User: The target is a DUF551 domain-containing protein: MNKFLANASAEVLELLDEVADEMVSLFSLSEAEAVARINAQWPEQKFLEDSDIVLHEDAYYWALFIYYDGEVPDWAPSADRSSWVPAPKPEAGTEYWTLG

The starting minibinder is: MRVELKARKDGRLLVRIDGEEEYSARLPEGVPLKEAYRVDDDTQLTIKALYKDGKVTFEVSRRESSYEPKEAPPVEVELPEGVEYVEAVIEVPQ

Predicted starting complex, target first:
């Protein structure tokens, strides 16, 4: 079983690993939860082309976007995020939990 | 800001912003799409799409950092059997 559910190029897989690392660092998640959240964002995607829109954002921004369910009012590193609402944790037992 | 969207029968979504470079994503039937594209340091677009029941719905919003988002009206287009693709052009308020 692959770590990420998306069918992706090596470049995108590296980006997704970086997104997971950012989520662990920024939000104190386990790697398993970070990966599950990424899989829930792109459950059936194919990221096989240089023109894919996913490649035009960095891992930091995607980490915010995924964790806050697309509600990112301020992407400065110093932003006060205390009032932002995280996306719910993916349901236990779903296919998104590829690392456990 | 002008966003051109083309949803193809083969499950591809093509996106062009202000006539510039074309980007791609996938829009498989029944799977909601929510993607982001930062136009510059202060401006972000959110693109939502859903292909279901022979219809494609597009929603595009524009957010400047620390301001309320500005949303274009939702667009719904028929994509019946036998049609290769559908297009929408969405003007997002400044």

Reply: Every structure and binding outcome discussed here is computed, not measured.

User: The first step puts leucine in place of Asp42, a binder loop residue that grazes the target's Trp75. What happens?

Reply: It underperforms in silico, so the start remains the reference, the best design so far. No reliable pose emerges to explain why.

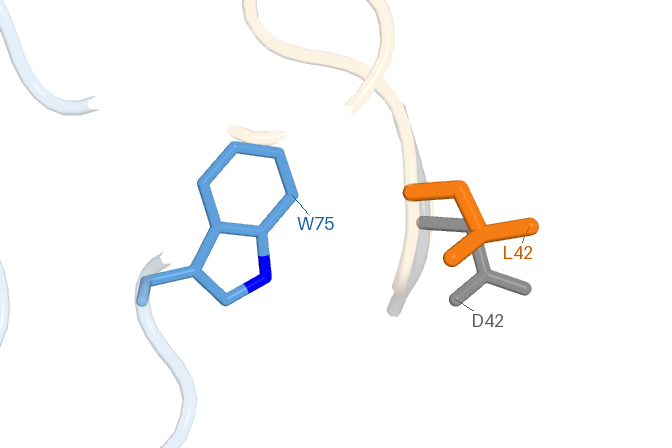
Leucine (orange) in place of Asp42 (gray), with the target's Trp75 (blue). These views use one predicted model apiece and draw its polar contacts as dashes; the text goes by what most predictions agree on, which may be fewer bonds.

User: What about leucine in place of Val31, which rests against the target's Glu44, with threonine in place of Leu33, which skims its Gln45?

Reply: The pair is predicted to bind more weakly and is dropped. Its placement is uncertain, and neither mutation can be blamed individually.

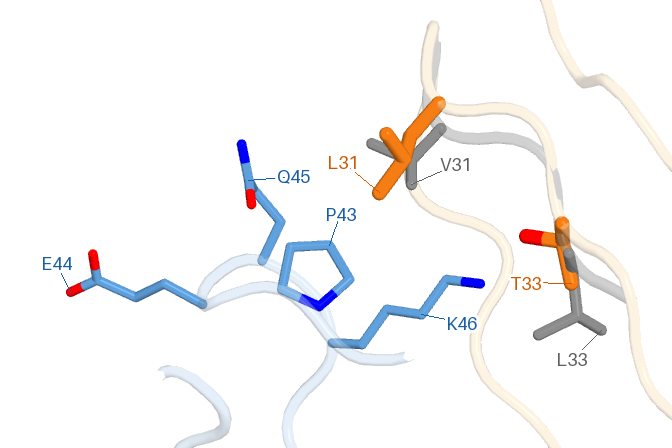
Leucine and threonine in place of Val31 and Leu33, with target residues Pro43 to Lys46.

User: Next come tyrosine in place of Arg26 and glycine in place of Ser66. Arg26, on strand 3, contacts the target's Gln45 and Lys46 and pairs with its Glu49. Ser66, in a loop, hydrogen-bonds to target Pro73, backbone to backbone.

Reply: This variant outperforms in silico and becomes the reference. Tyr26 keeps the Gln45 and Lys46 contacts without the salt bridge, and Gly66 keeps the backbone bond. The ring may suit that surface, or glycine may relax the loop, but their effects are not separated.

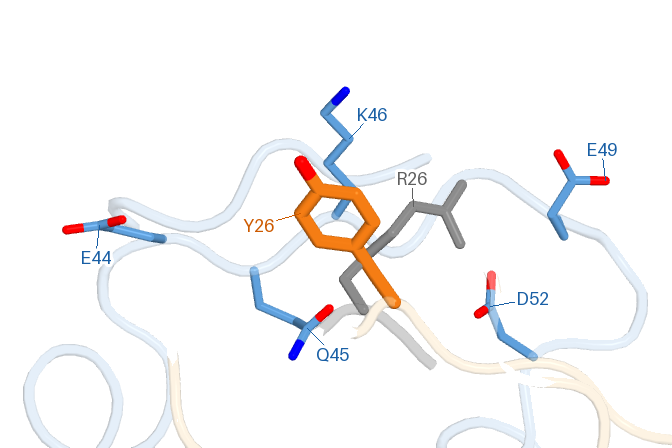
Tyrosine in place of Arg26, with the target's Gln45, Lys46 and Glu49.

User: On strand 4, Ala36 sits against the target's Tyr61, Trp62 and Phe65. How does methionine in place of Ala36 fare?

Reply: Tighter binding is predicted, and Met36 is carried forward. It also reaches the target's Glu57 and Trp75, probably filling this aromatic patch better, although some neighbouring polar contacts are lost.

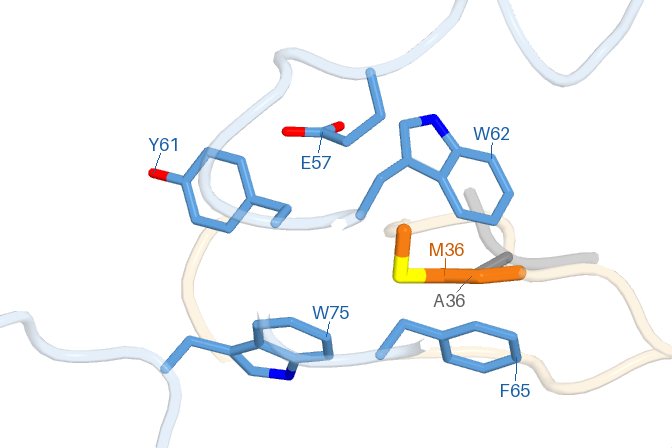
Methionine in place of Ala36, with the target's Tyr61, Trp62, Phe65 and Trp75.

User: And methionine in place of Arg12, with glutamate in place of Arg63? Arg12 brushes the target's Glu49 and Ser51, while Arg63, on strand 6, pairs with its Glu71 and leans on its Pro73.

Reply: Predicted binding is far weaker, so both arginines stay. There is no dependable pose, but the target's Glu71 could repel the new glutamate.

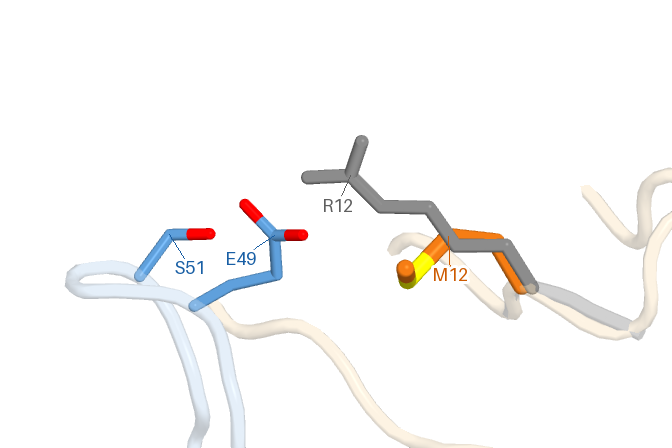
Methionine in place of Arg12, overlaid on the reference pose beside the target's Glu49 and Ser51.

User: Suppose threonine goes in place of Arg63, and asparagine in place of Pro28, a loop residue just reaching target Glu44.

Reply: That underperforms in silico and is set aside. Asn28 hydrogen-bonds to the backbone of Glu44, but Thr63 only grazes target Val72. Losing arginine's salt bridge and packing may outweigh the gain.

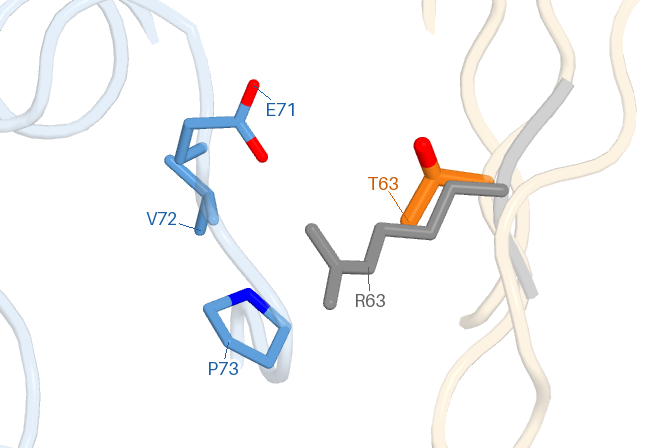
Threonine in place of Arg63, with the target's Glu71, Val72 and Pro73.

User: What of histidine in place of Tyr37 and threonine in place of Arg38? Tyr37 lies against the target's Ile53 and His56, and Arg38 pairs with its Glu57 and contacts its Tyr61 and Trp75.

Reply: The variant underperforms by a wide margin in silico, and the reference holds. Both new residues keep those partners and hydrogen-bond to Glu57, but the salt bridge disappears. Positive charge may matter beside this acidic stretch.

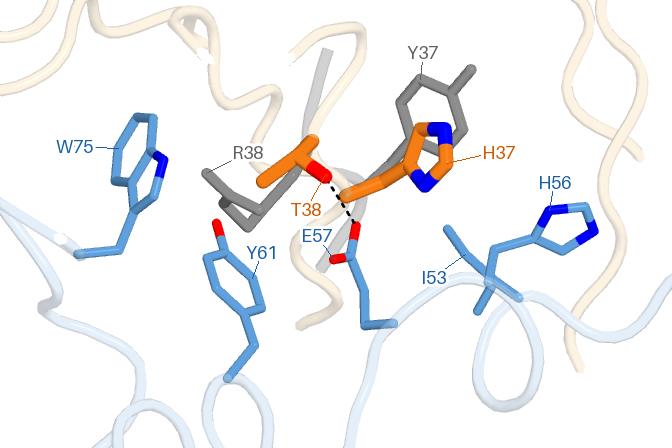
Histidine and threonine in place of Tyr37 and Arg38, with the target's Ile53, His56 and Glu57.

User: Another step puts arginine in place of Tyr23 and glutamate in place of Lys34. Tyr23 contacts the target's Ile53 and His56, and Lys34 its Gln41, Phe65 and, through a salt bridge, Asp69.

Reply: Much weaker binding is predicted, and neither is kept. The pose is unresolved, though an acid facing Asp69 and a charge beside the nonpolar Ile53 could both hurt.

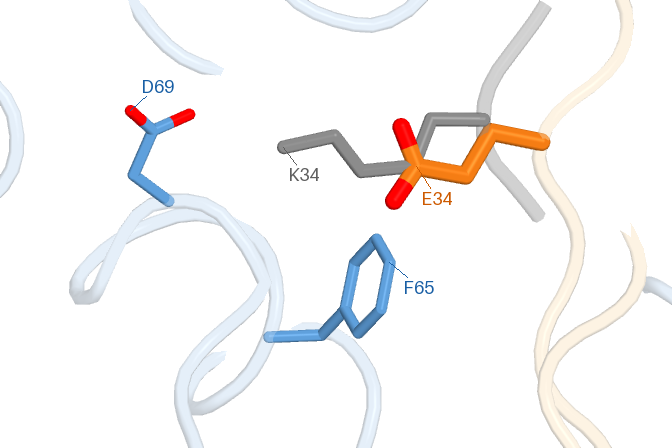
Glutamate in place of Lys34, with the target's Phe65 and Asp69.

User: What about valine in place of Tyr23, whose contacts include a hydrogen bond to target His56?

Reply: Valine outperforms in silico and joins the reference. It loses that bond but still nestles against the target's Ile53 and His56, suggesting that compact nonpolar contact suffices. Valine also tends to favor strands.

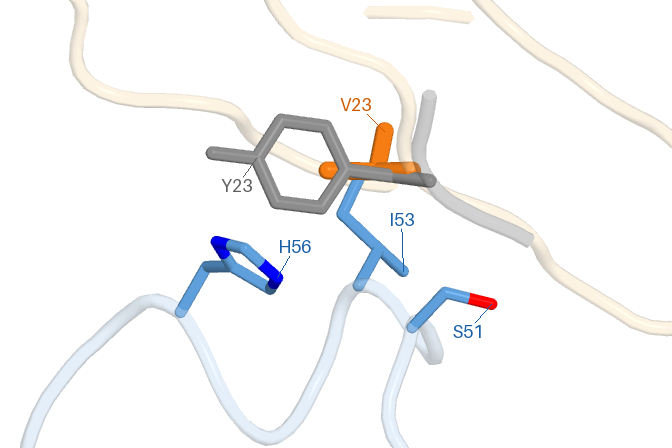
Valine in place of Tyr23, with the target's Ser51, Ile53 and His56.

User: On strand 5, Gln44 touches and hydrogen-bonds to the target's Trp75. What does arginine in place of Gln44 do?

Reply: Predicted binding is about the same, so glutamine stays. Arg44 pairs with the target's Glu57 and lies along its Tyr61 and Trp75, but binder Arg38 loses contact with Tyr61, perhaps cancelling the benefit.

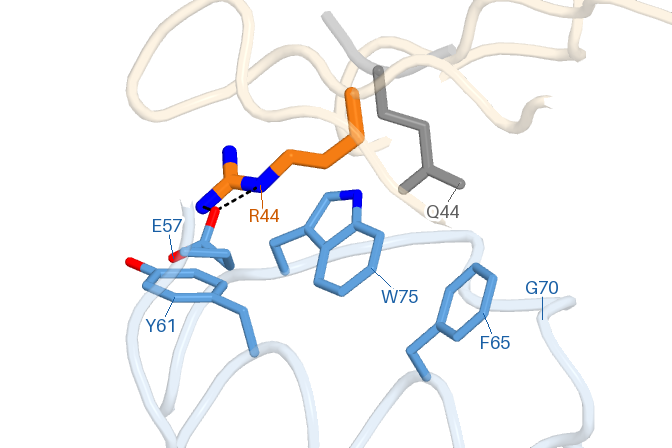
Arginine in place of Gln44, with the target's Glu57, Tyr61 and Trp75.

User: And methionine in place of Gln44, plus leucine in place of Ile47, which hardly reaches target Ile53?

Reply: They perform on a par with the reference in silico and are not adopted. Met44 touches target Trp75 without the hydrogen bond, and Leu47 has no lasting contact. Binder Met36 loses Trp75, so the methionines may simply trade roles.

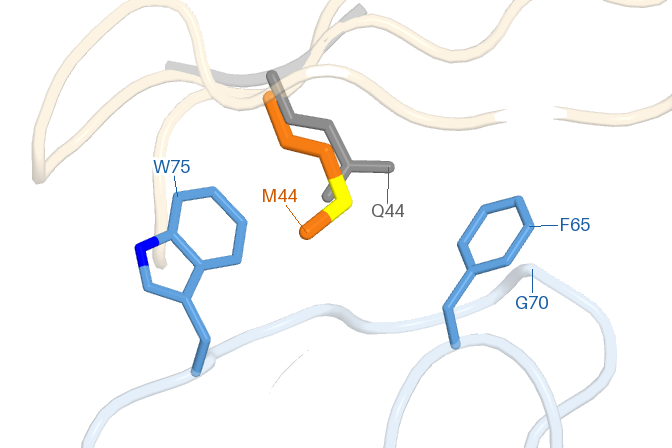
Methionine in place of Gln44, with the target's Phe65, Gly70 and Trp75.

User: Consider isoleucine in place of Leu33 and lysine in place of Glu35. Leu33 skims target Gln45, while Glu35 lies against the target's Trp42 and Ile53 and hydrogen-bonds to the former.

Reply: This design is predicted to bind far more weakly and is discarded. Ile33 still skims Gln45, while Lys35 bonds to Gln45 instead of Trp42. Lysine cannot accept a hydrogen bond from tryptophan's ring, which may contribute.

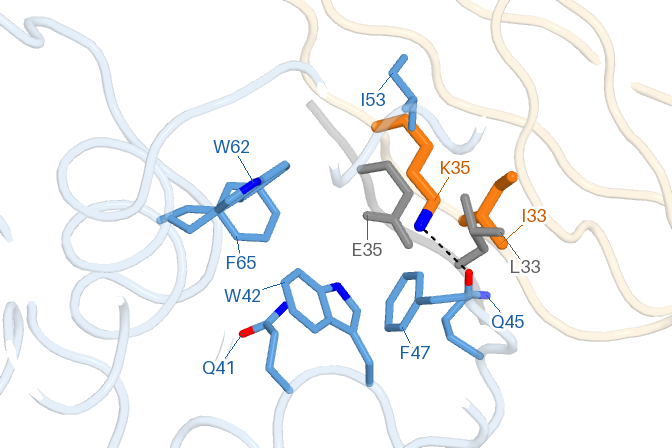
Isoleucine and lysine in place of Leu33 and Glu35, with the target's Trp42, Gln45 and Ile53.

User: Met36 contacts the target's Glu57, Tyr61, Trp62, Phe65 and Trp75. What happens with alanine in place of Met36?

Reply: It underperforms in silico, so methionine stays. Alanine no longer reaches Glu57 or Trp75, probably leaving space unfilled.

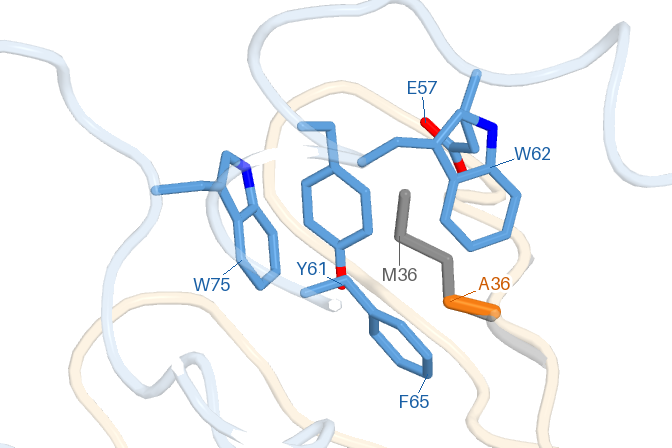
Alanine in place of Met36, with the target's Glu57, Tyr61, Trp62, Phe65 and Trp75.

User: How about glutamate in place of Met36, with valine in place of Arg63, which now contacts the target's Val72 and Pro73?

Reply: Modelled binding is much weaker, leaving the reference unchanged. No trustworthy pose results, but burying a charge among aromatic rings and losing arginine's reach are both plausible costs.

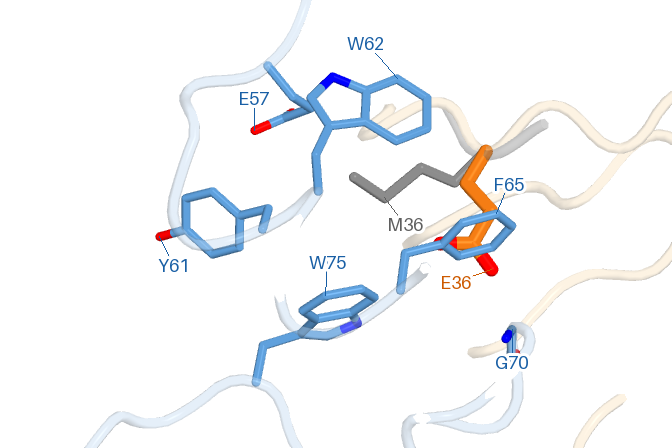
Glutamate in place of Met36, overlaid on the reference pose beside the target's Tyr61, Trp62 and Phe65.

User: And isoleucine in place of Met36, in that same aromatic patch?

Reply: It underperforms heavily in silico and is not kept. Ile36 meets the target's Tyr61, Phe65 and Val72 but misses its Glu57, Trp62 and Trp75, and binder Lys34 changes partners. The branched shape probably fits poorly, despite being nonpolar.

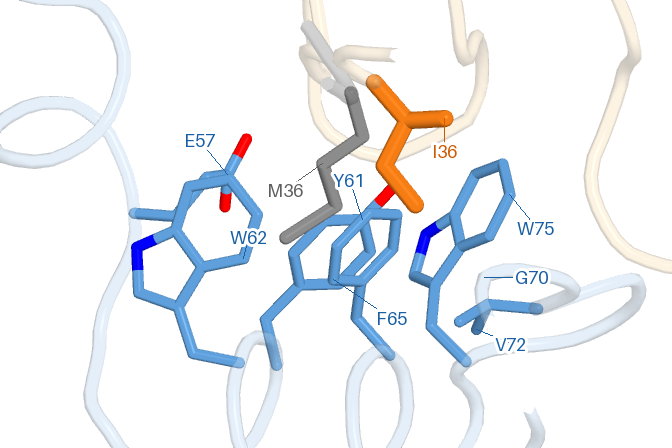
Isoleucine in place of Met36, with the target's Tyr61, Trp62, Phe65 and Val72.

User: Met36 and Gln44 both touch target Trp75. What about alanine in place of Met36 together with arginine in place of Gln44?

Reply: The combination is predicted to bind more tightly and becomes the reference. Ala36 keeps the target's Tyr61, Trp62 and Phe65, while Arg44 covers its Tyr61 and Trp75 and takes over the Glu57 salt bridge from binder Arg38. Alanine alone underperforms and arginine alone changes little, so the mutations appear to cooperate, perhaps because alanine makes room for arginine.

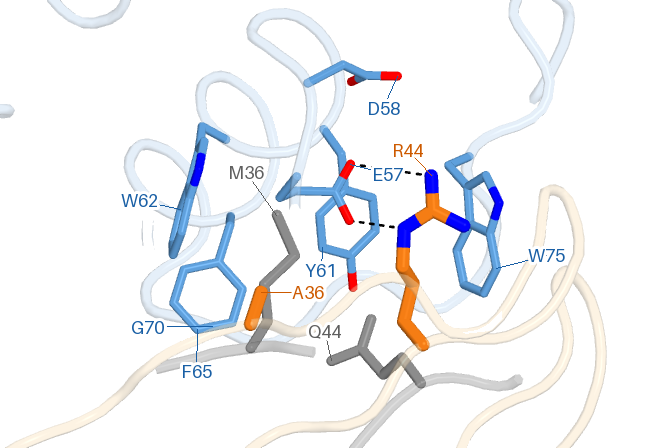
Alanine and arginine in place of Met36 and Gln44, with the target's Glu57, Tyr61 and Trp75.

User: Which design is best overall?

Reply: That one, which far outperforms the start in silico and differs from it by Val23, Tyr26, Arg44 and Gly66: MRVELKARKDGRLLVRIDGEEEVSAYLPEGVPLKEAYRVDDDTRLTIKALYKDGKVTFEVSRRESGYEPKEAPPVEVELPEGVEYVEAVIEVPQ

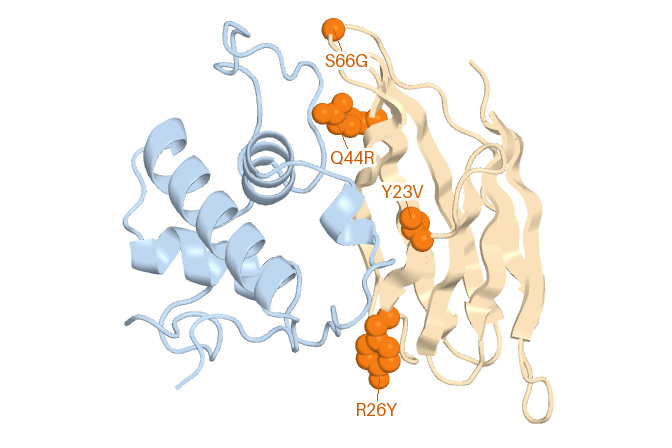
The final complex, with the target pale blue, the binder pale orange and side chains that differ from the start as orange spheres.

User: What does this target want from a binder?

Reply: The predictions favor nonpolar packing bordered by positive charges. Binder position 36 meets the target's aromatic patch, best as alanine paired with Arg44, or otherwise as methionine with Gln44. Binder Lys34, Arg44 and Arg63 pair with the target's Asp69, Glu57 and Glu71, respectively. The binder's compact Val23 and aromatic Tyr37 cover target Ile53 and His56, its Tyr26 lies on target Gln45 and Lys46, and its Glu35 offers target Trp42 a hydrogen-bond acceptor. Backbone bonds from binder positions 24, 38 and 66 help align the chains.

The predictions disfavor isoleucine at binder position 36. With less certainty, since those mutations come in pairs, they also disfavor acids at 34, 36 or 63, lysine at 35, and short side chains at 38 or 63.